# Reading a nanobody interface with a fungal GFA domain

The target is a GFA domain-containing protein from Phanerochaete sordida, possibly a single domain of it. Its binding site consists mainly of strands and loops and mixes aromatic, aliphatic and polar side chains.

Target sequence: MSSQTDTPTETRQYNGACHCGKFKYTFPHAPFDNGETEVYSCNCSSCTASGLLPLRVPAKDFTFTAGTLDGLTRYTWNTGKYVHHFCPVCGTETVLTYDDNVTVNARTVAGLDLEKLKLKKFDGANLL

Starting nanobody (VHH): EVQLVESGGGLVQAGGSLRLSCVASGIDVEDAFLAWYRQPPGNERDWVATIYGDRISYADSVKGRFTVSRDNAKNTLYLQMNSLEPEDTATYYCWDFWLTIWGQGTLVTVSS

The predicted pose of the binder on its target:
Amino acid sequence: MSSQTDTPTETRQYNGACHCGKFKYTFPHAPFDNGETEVYSCNCSSCTASGLLPLRVPAKDFTFTAGTLDGLTRYTWNTGKYVHHFCPVCGTETVLTYDDNVTVNARTVAGLDLEKLKLKKFDGANLL
Amino acid sequence: EVQLVESGGGLVQAGGSLRLSCVASGIDVEDAFLAWYRQPPGNERDWVATIYGDRISYADSVKGRFTVSRDNAKNTLYLQMNSLEPEDTATYYCWDFWLTIWGQGTLVTVSS
Repeated sequence: MSSQTDTPTETRQYNGACHCGKFKYTFPHAPFDNGETEVYSCNCSSCTASGLLPLRVPAKDFTFTAGTLDGLTRYTWNTGKYVHHFCPVCGTETVLTYDDNVTVNARTVAGLDLEKLKLKKFDGANLL
Repeated sequence: EVQLVESGGGLVQAGGSLRLSCVASGIDVEDAFLAWYRQPPGNERDWVATIYGDRISYADSVKGRFTVSRDNAKNTLYLQMNSLEPEDTATYYCWDFWLTIWGQGTLVTVSS
């Protein structure tokens, strides 16, 4: 029963955090841990090292409930506008930003079961 | 809001050529992590090519026939497709990996 129509997608409120809990956030998203939403996993050296599983979230609805964006350690690789953010205490990659756009690392979502994700491989090994 | 909009698809005879465009807004193609994918009728999406910085990679099935380029002034990514075969028939998509954004696609039909 997959649909690509104009039917509104149900959204849910998710909670994410770094391992030590110094940074916590909440955001809405269509269900992504039910086997229907594709989550791409890159084999490039950056994503392999950090474990990033990107989920785009509406920036206007993304909210820190502990810590702030400025408290995270920033990493840019290619002098571009993609900014990876890590907890300075526990090392968890929490979010990636591009100007006002926010991508959450799905691995940081509370109660995440990786076996319920529809993981799709993306071959980035030759690009990084 | 980031958007990717593909265009340039159409009907072409085998051996022909097409150039697809992906116009981006809200993101700079110069330093974006972008890919072309295609979805043949009744099949899953297949990777075609990727560009990030000055690095470009192609699927084996399109090497030597397809070329990715960009025009930073127009904020546009291109896919030049030459020597088209019926097996290249698909909806072609532009995609940003880290922002997880797909375009709406443009249909290419290659007739024999």

Numbering runs sequentially along each chain, without an antibody scheme. All structures and binding changes here are computed predictions, not observations. Each mutant is built on, and compared with, the baseline: the best design so far.

## Y52→Q and L99→S

Problem: What happens when both CDR2 and CDR3 take smaller, polar side chains?

Solution: The mutant is predicted to bind far worse, with no reliable pose. In the baseline, Y52 rests against the target's W77 and L128, and L99 against its Y82 and Y98. Losing hydrophobic surface at either place could be responsible.

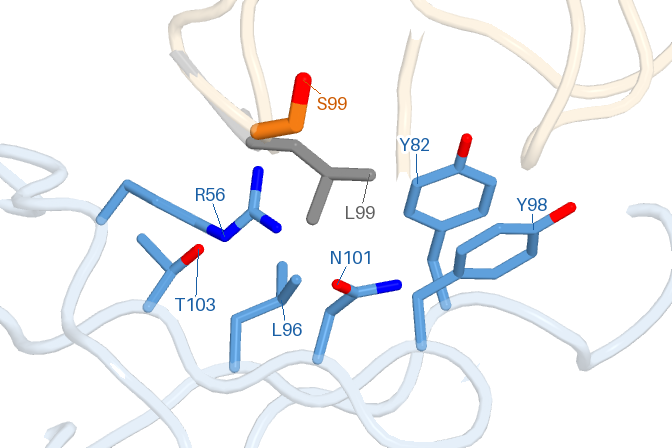
L99→S near the target's Y82, L96 and Y98, with the old side chain gray, the new one orange and target residues blue. Only one of the repeated predictions is pictured each time, with dashes for its possible hydrogen bonds; some don't hold up in repeat predictions, and the text doesn't count them.

## R55→L and W95→Q

Problem: How does leucine in CDR2 combine with glutamine in CDR3?

Solution: Predicted binding is about unchanged. Leucine lies against the target's L127 as arginine did, but glutamine gives up most of tryptophan's packing with its Y40 and F122. New contacts, including the binder's W47 with the target's F122, may compensate. The baseline stays.

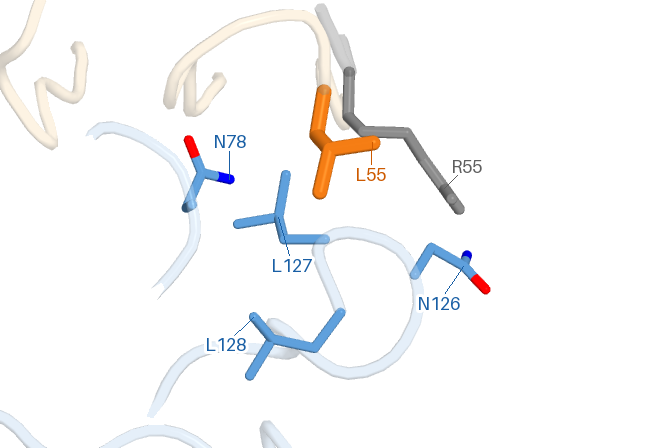
R55→L beside the target's N126, L127 and L128.

## I56→F

Problem: Does an aromatic ring suit this CDR2 position?

Solution: This mutant is predicted to bind worse. Either side chain only grazes the target's L127, so the cost seems indirect: the binder's F33 loses its packing and backbone hydrogen bond with the target's Y82.

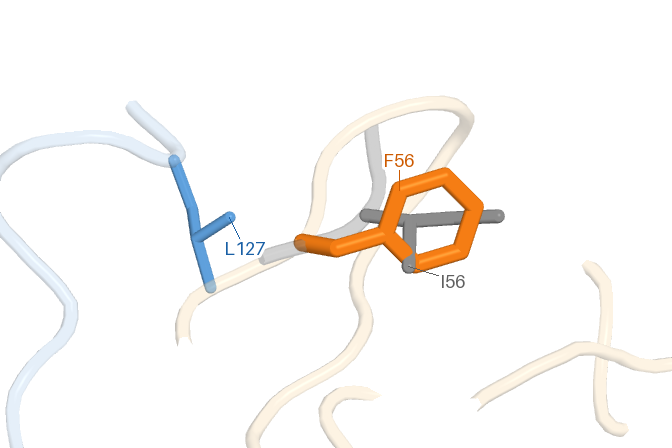
I56→F near the target's L127.

## I27→E

Problem: What does a negative charge do here in CDR1?

Solution: The model predicts worse binding. Glutamate keeps isoleucine's contact with the target's Y98 and adds a hydrogen bond to its Y82. However, the binder's F33 again loses Y82, and its D28 loses a backbone hydrogen bond to Y98, which may outweigh the gain.

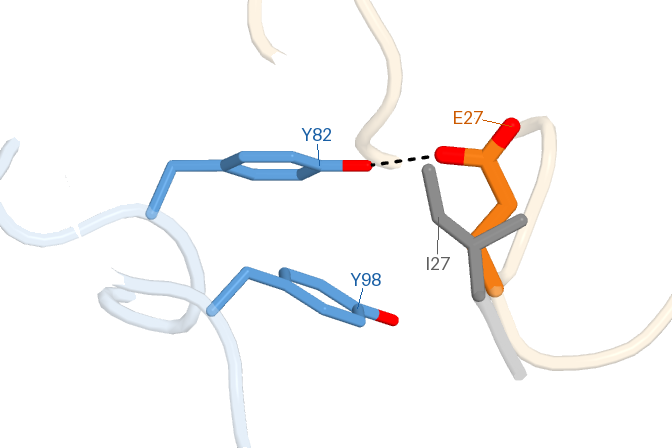
I27→E beside the target's Y82 and Y98.

## D31→W and W98→I

Problem: What if CDR1 gains a tryptophan while CDR3 loses one?

Solution: Binding is predicted to be far worse, and no dependable pose emerges. The binder's D31 only skimmed the target, whereas its W98 nestled among the target's C47, Y82, H84 and L96. Isoleucine may fill that space poorly, though the new bulk at 31 could also interfere.

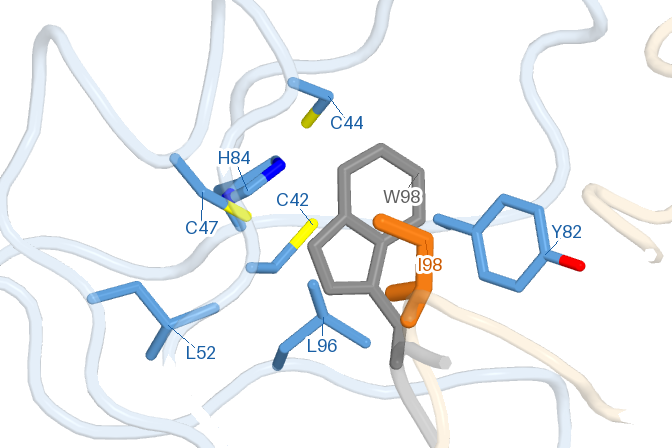
W98→I among the target's C47, Y82, H84 and L96.

## Y52→M and R55→L

Problem: How do two nonaromatic, hydrophobic replacements fare in CDR2?

Solution: They are predicted to bind worse. Methionine still reaches the target's W77 and L128, and leucine its L127. Yet the binder's F33 loses the target's Y82, and T100 loses a hydrogen bond to the target's R56 backbone. Preserving local contacts apparently need not preserve the wider fit.

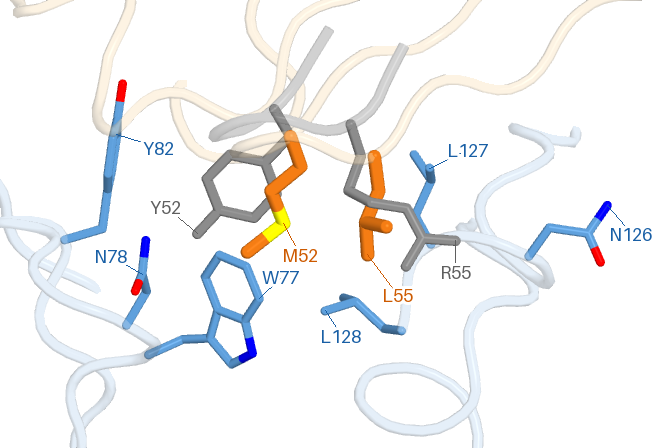
Y52→M and R55→L near the target's W77, L127 and L128.

## G26→D

Problem: What follows when this CDR1 glycine becomes aspartate?

Solution: The prediction is essentially level with the baseline, which stays. Glycine brushes the target's Y98, and aspartate brushes its Y98 and D99, probably too lightly to matter.

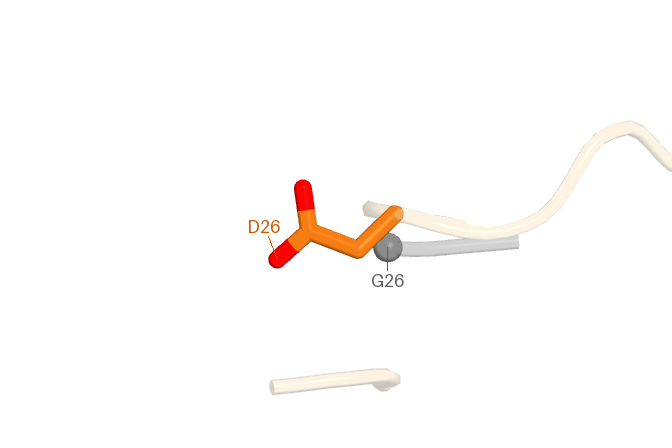
G26→D, with no target residue close enough to draw.

## W95→F and T100→W

Problem: What comes of shrinking one CDR3 side chain and enlarging another?

Solution: The pair is predicted to bind far worse and yields no trustworthy pose. W95 lay against the target's Y40 and F122, and T100 against its P54. Since the earlier mutant with glutamine at 95 held level, crowding at 100 is the likelier cause, though it is not isolated.

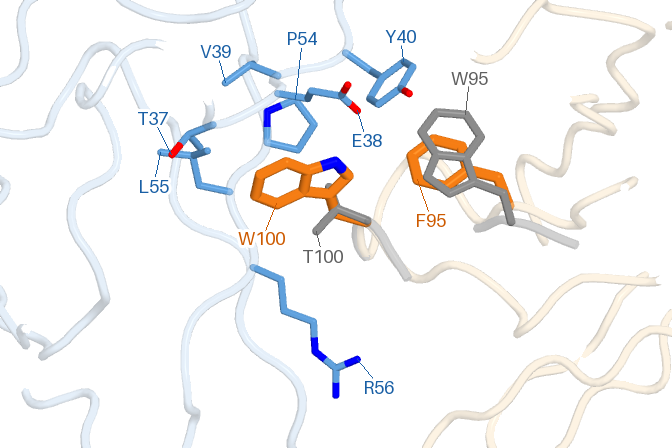
T100→W and W95→F near the target's Y40, P54 and R56.

## W98→F and T100→Q

Problem: How does CDR3 respond to a smaller ring and a longer polar side chain?

Solution: This mutant is predicted to bind better and becomes the baseline. Phenylalanine retains the target's Y82, H84 and L96 and the backbone hydrogen bond to its T103, while exchanging C47 for L52 and W77. Glutamine keeps the target's P54 but drops the bond to its R56. The smaller ring may seat better, although the credit cannot be divided.

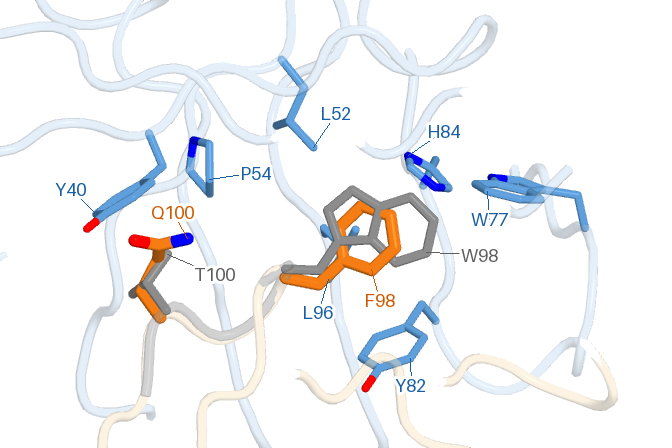
W98→F and T100→Q among the target's L52, P54, W77 and Y82.

## I56→R

Problem: Does a positive charge change anything at this CDR2 position?

Solution: Predicted binding hardly moves, so the baseline stands. Arginine, like isoleucine, scarcely reaches the target's L127, and contacts lost with its N78 and T79 carry no evident cost.

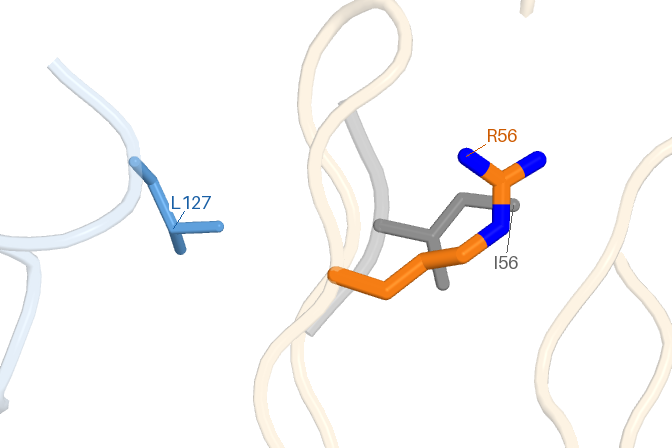
I56→R near the target's L127.

## I56→K and D96→N

Problem: What about lysine there, together with an amide in CDR3?

Solution: Far worse binding is predicted. Lysine remains marginal to the target's L127. Asparagine keeps aspartate's hydrogen bond to the target's Y82 but not its packing, and the binder's F33 also lets go of Y82. Because arginine at 56 was tolerated, suspicion leans toward D96→N, without proof.

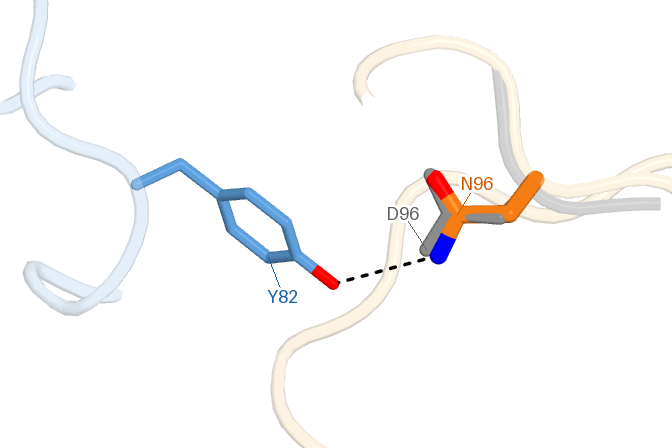
D96→N beside the target's Y82.

## G53→S

Problem: What does a small hydroxyl side chain do in CDR2?

Solution: It is predicted to bind better, and the baseline now includes S53. Glycine skims the target's N78 and T79, serine only N78. The binder's neighbouring Y52 gains the target's L128 while leaving its T79 and Y82. Serine may restrain the loop, but the contacts alone do not explain the gain.

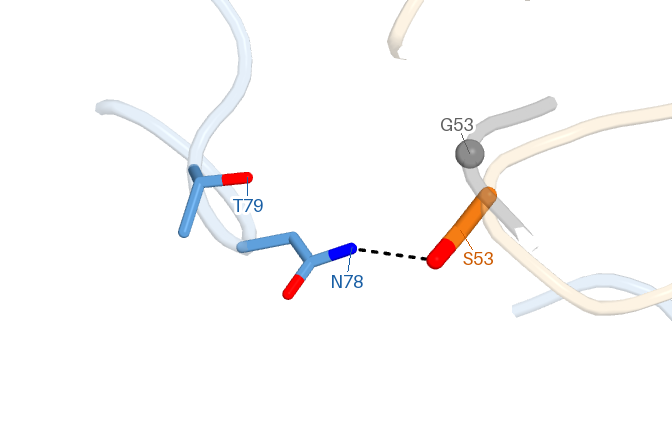
G53→S near the target's N78 and T79.

## D28→G and D31→G

Problem: What happens when two CDR1 aspartates become glycines?

Solution: The mutant is expected to bind worse. The backbone hydrogen bond from position 28 to the target's Y98 survives, as it needs no side chain. Position 31 loses its packing with the target's G80, and two glycines may also leave the loop too flexible.

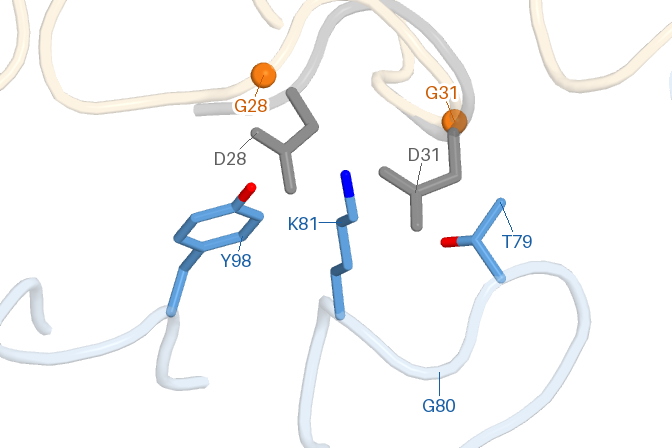
D28→G and D31→G near the target's T79, G80, K81 and Y98.

## F33→Y and F97→L

Problem: How does an added hydroxyl in CDR1 pair with a ring removed from CDR3?

Solution: Together they are predicted to bind far worse. Tyrosine gains a hydrogen bond to the target's N78 and contact with its L128, but loses its F122 and L127. Leucine keeps the target's C42 and F122 while losing Y40, C47 and P54. The new bond probably cannot repay so much packing.

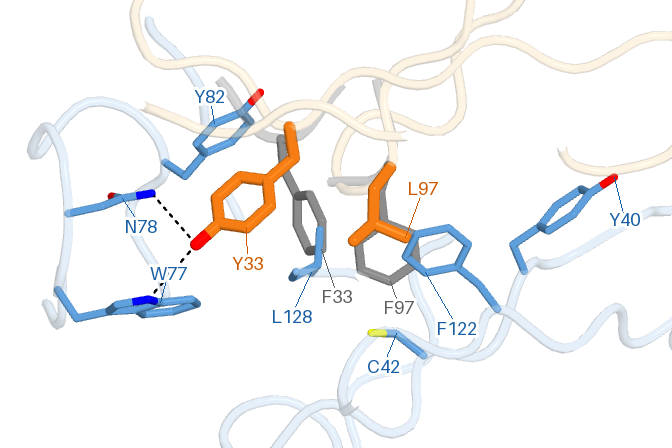
F33→Y and F97→L among the target's Y40, C42, N78 and F122.

## A32→L and L34→I

Problem: What do these two aliphatic replacements do in CDR1?

Solution: The model predicts better binding, and both join the baseline. L32 brushes the target's Y82, as alanine did, and now its Y98; position 34 makes no lasting contact either way. The binder's D31 and Y52 gain hydrogen bonds to the target's T79 and W77, respectively, suggesting an indirect effect through loop shape.

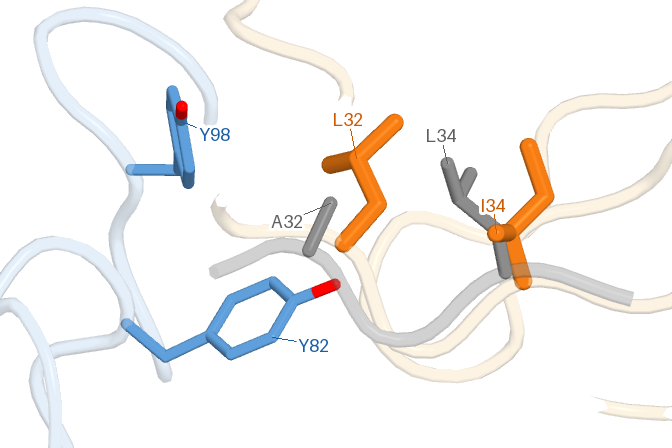
A32→L and L34→I near the target's Y82 and Y98.

## F33→Y and Y52→F

Problem: What if a hydroxyl moves from CDR2 to CDR1?

Solution: The swap is predicted to bind worse. Position 52 loses its hydrogen bonds to the target's W77 and N78, plus packing with its Y82 and L127. Tyrosine at 33 loses the target's L128 and gains no bond. The hydroxyl seems more useful at 52.

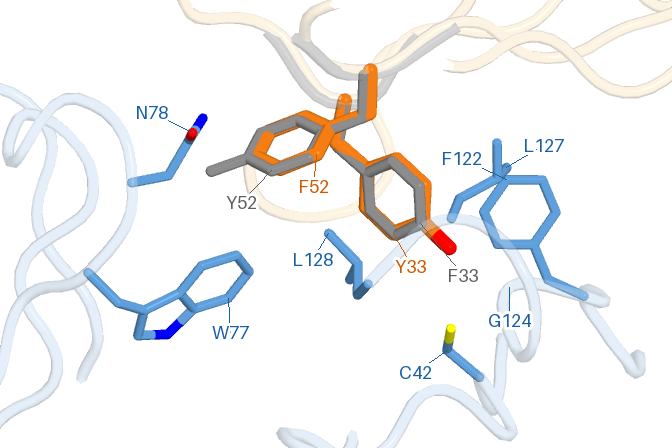
F33→Y and Y52→F near the target's W77, N78, L127 and L128.

## F98→T and L99→S

Problem: How do two adjacent small, polar residues fare in CDR3?

Solution: Predicted binding is far worse, with no credible pose. The binder's F98 sat among the target's L52, W77, Y82, H84 and L96, and its L99 against the target's Y98. Threonine and serine probably leave this largely hydrophobic surface poorly covered.

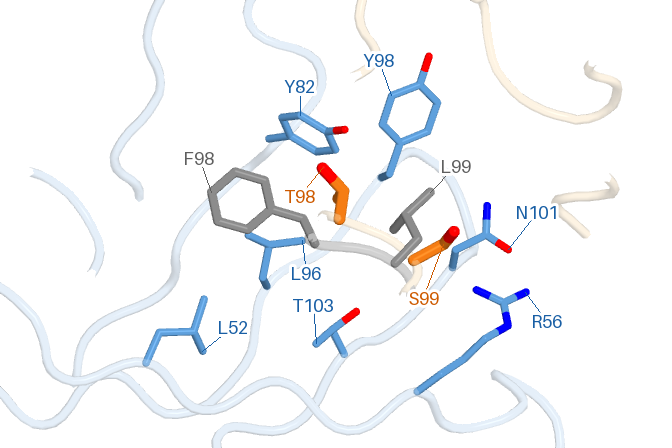
F98→T and L99→S, laid onto the baseline's pose, near the target's L52, Y82, L96 and Y98.

## What this target wants

The best design carries A32→L, L34→I, G53→S, W98→F and T100→Q, and is predicted to bind far better than the start.

Final sequence: EVQLVESGGGLVQAGGSLRLSCVASGIDVEDLFIAWYRQPPGNERDWVATIYSDRISYADSVKGRFTVSRDNAKNTLYLQMNSLEPEDTATYYCWDFFLQIWGQGTLVTVSS

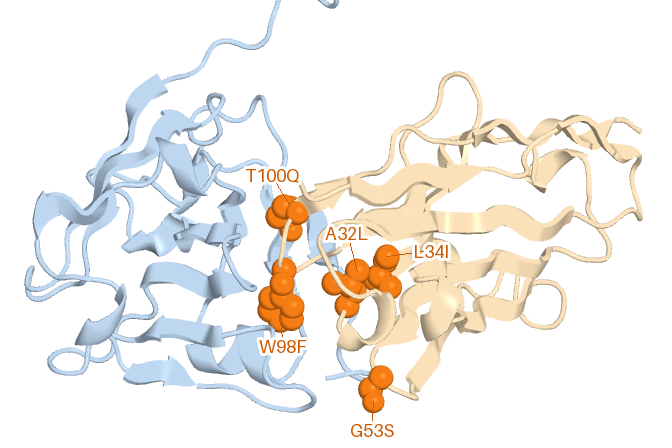
The final complex, with the target pale blue, the binder pale orange and side chains that differ from the start as orange spheres.

The predictions favor an aromatic core on the binder. F97 covers the target's Y40, C42, C47, P54 and F122; F98 sits among its L52, W77, Y82, H84 and L96; and F33 spans its Y82, F122 and L127. Binder position 52 does best as tyrosine, both packing and hydrogen bonding with the target's W77 and N78.

Around that core, they favor hydrophobic I27 and L99 against the target's Y98, D96 bonded to its Y82, and D31 bonded to its T79. Serine at binder position 53 helps on its own, while L32 with I34, and F98 with Q100, are supported only as pairs. Positions 26, 55 and 95 appear more forgiving.

The predictions argue against small or nonaromatic residues at binder positions 97 and 98, serine at 99, tryptophan at 100, tyrosine at 33 and paired glycines at 28 and 31, though all were tested in combination. Glutamate at 27 and phenylalanine at 56 are unfavorable alone. Above all, they favor keeping the binder's F33 against the target's Y82: every mutant modelled with that contact broken is predicted to bind worse.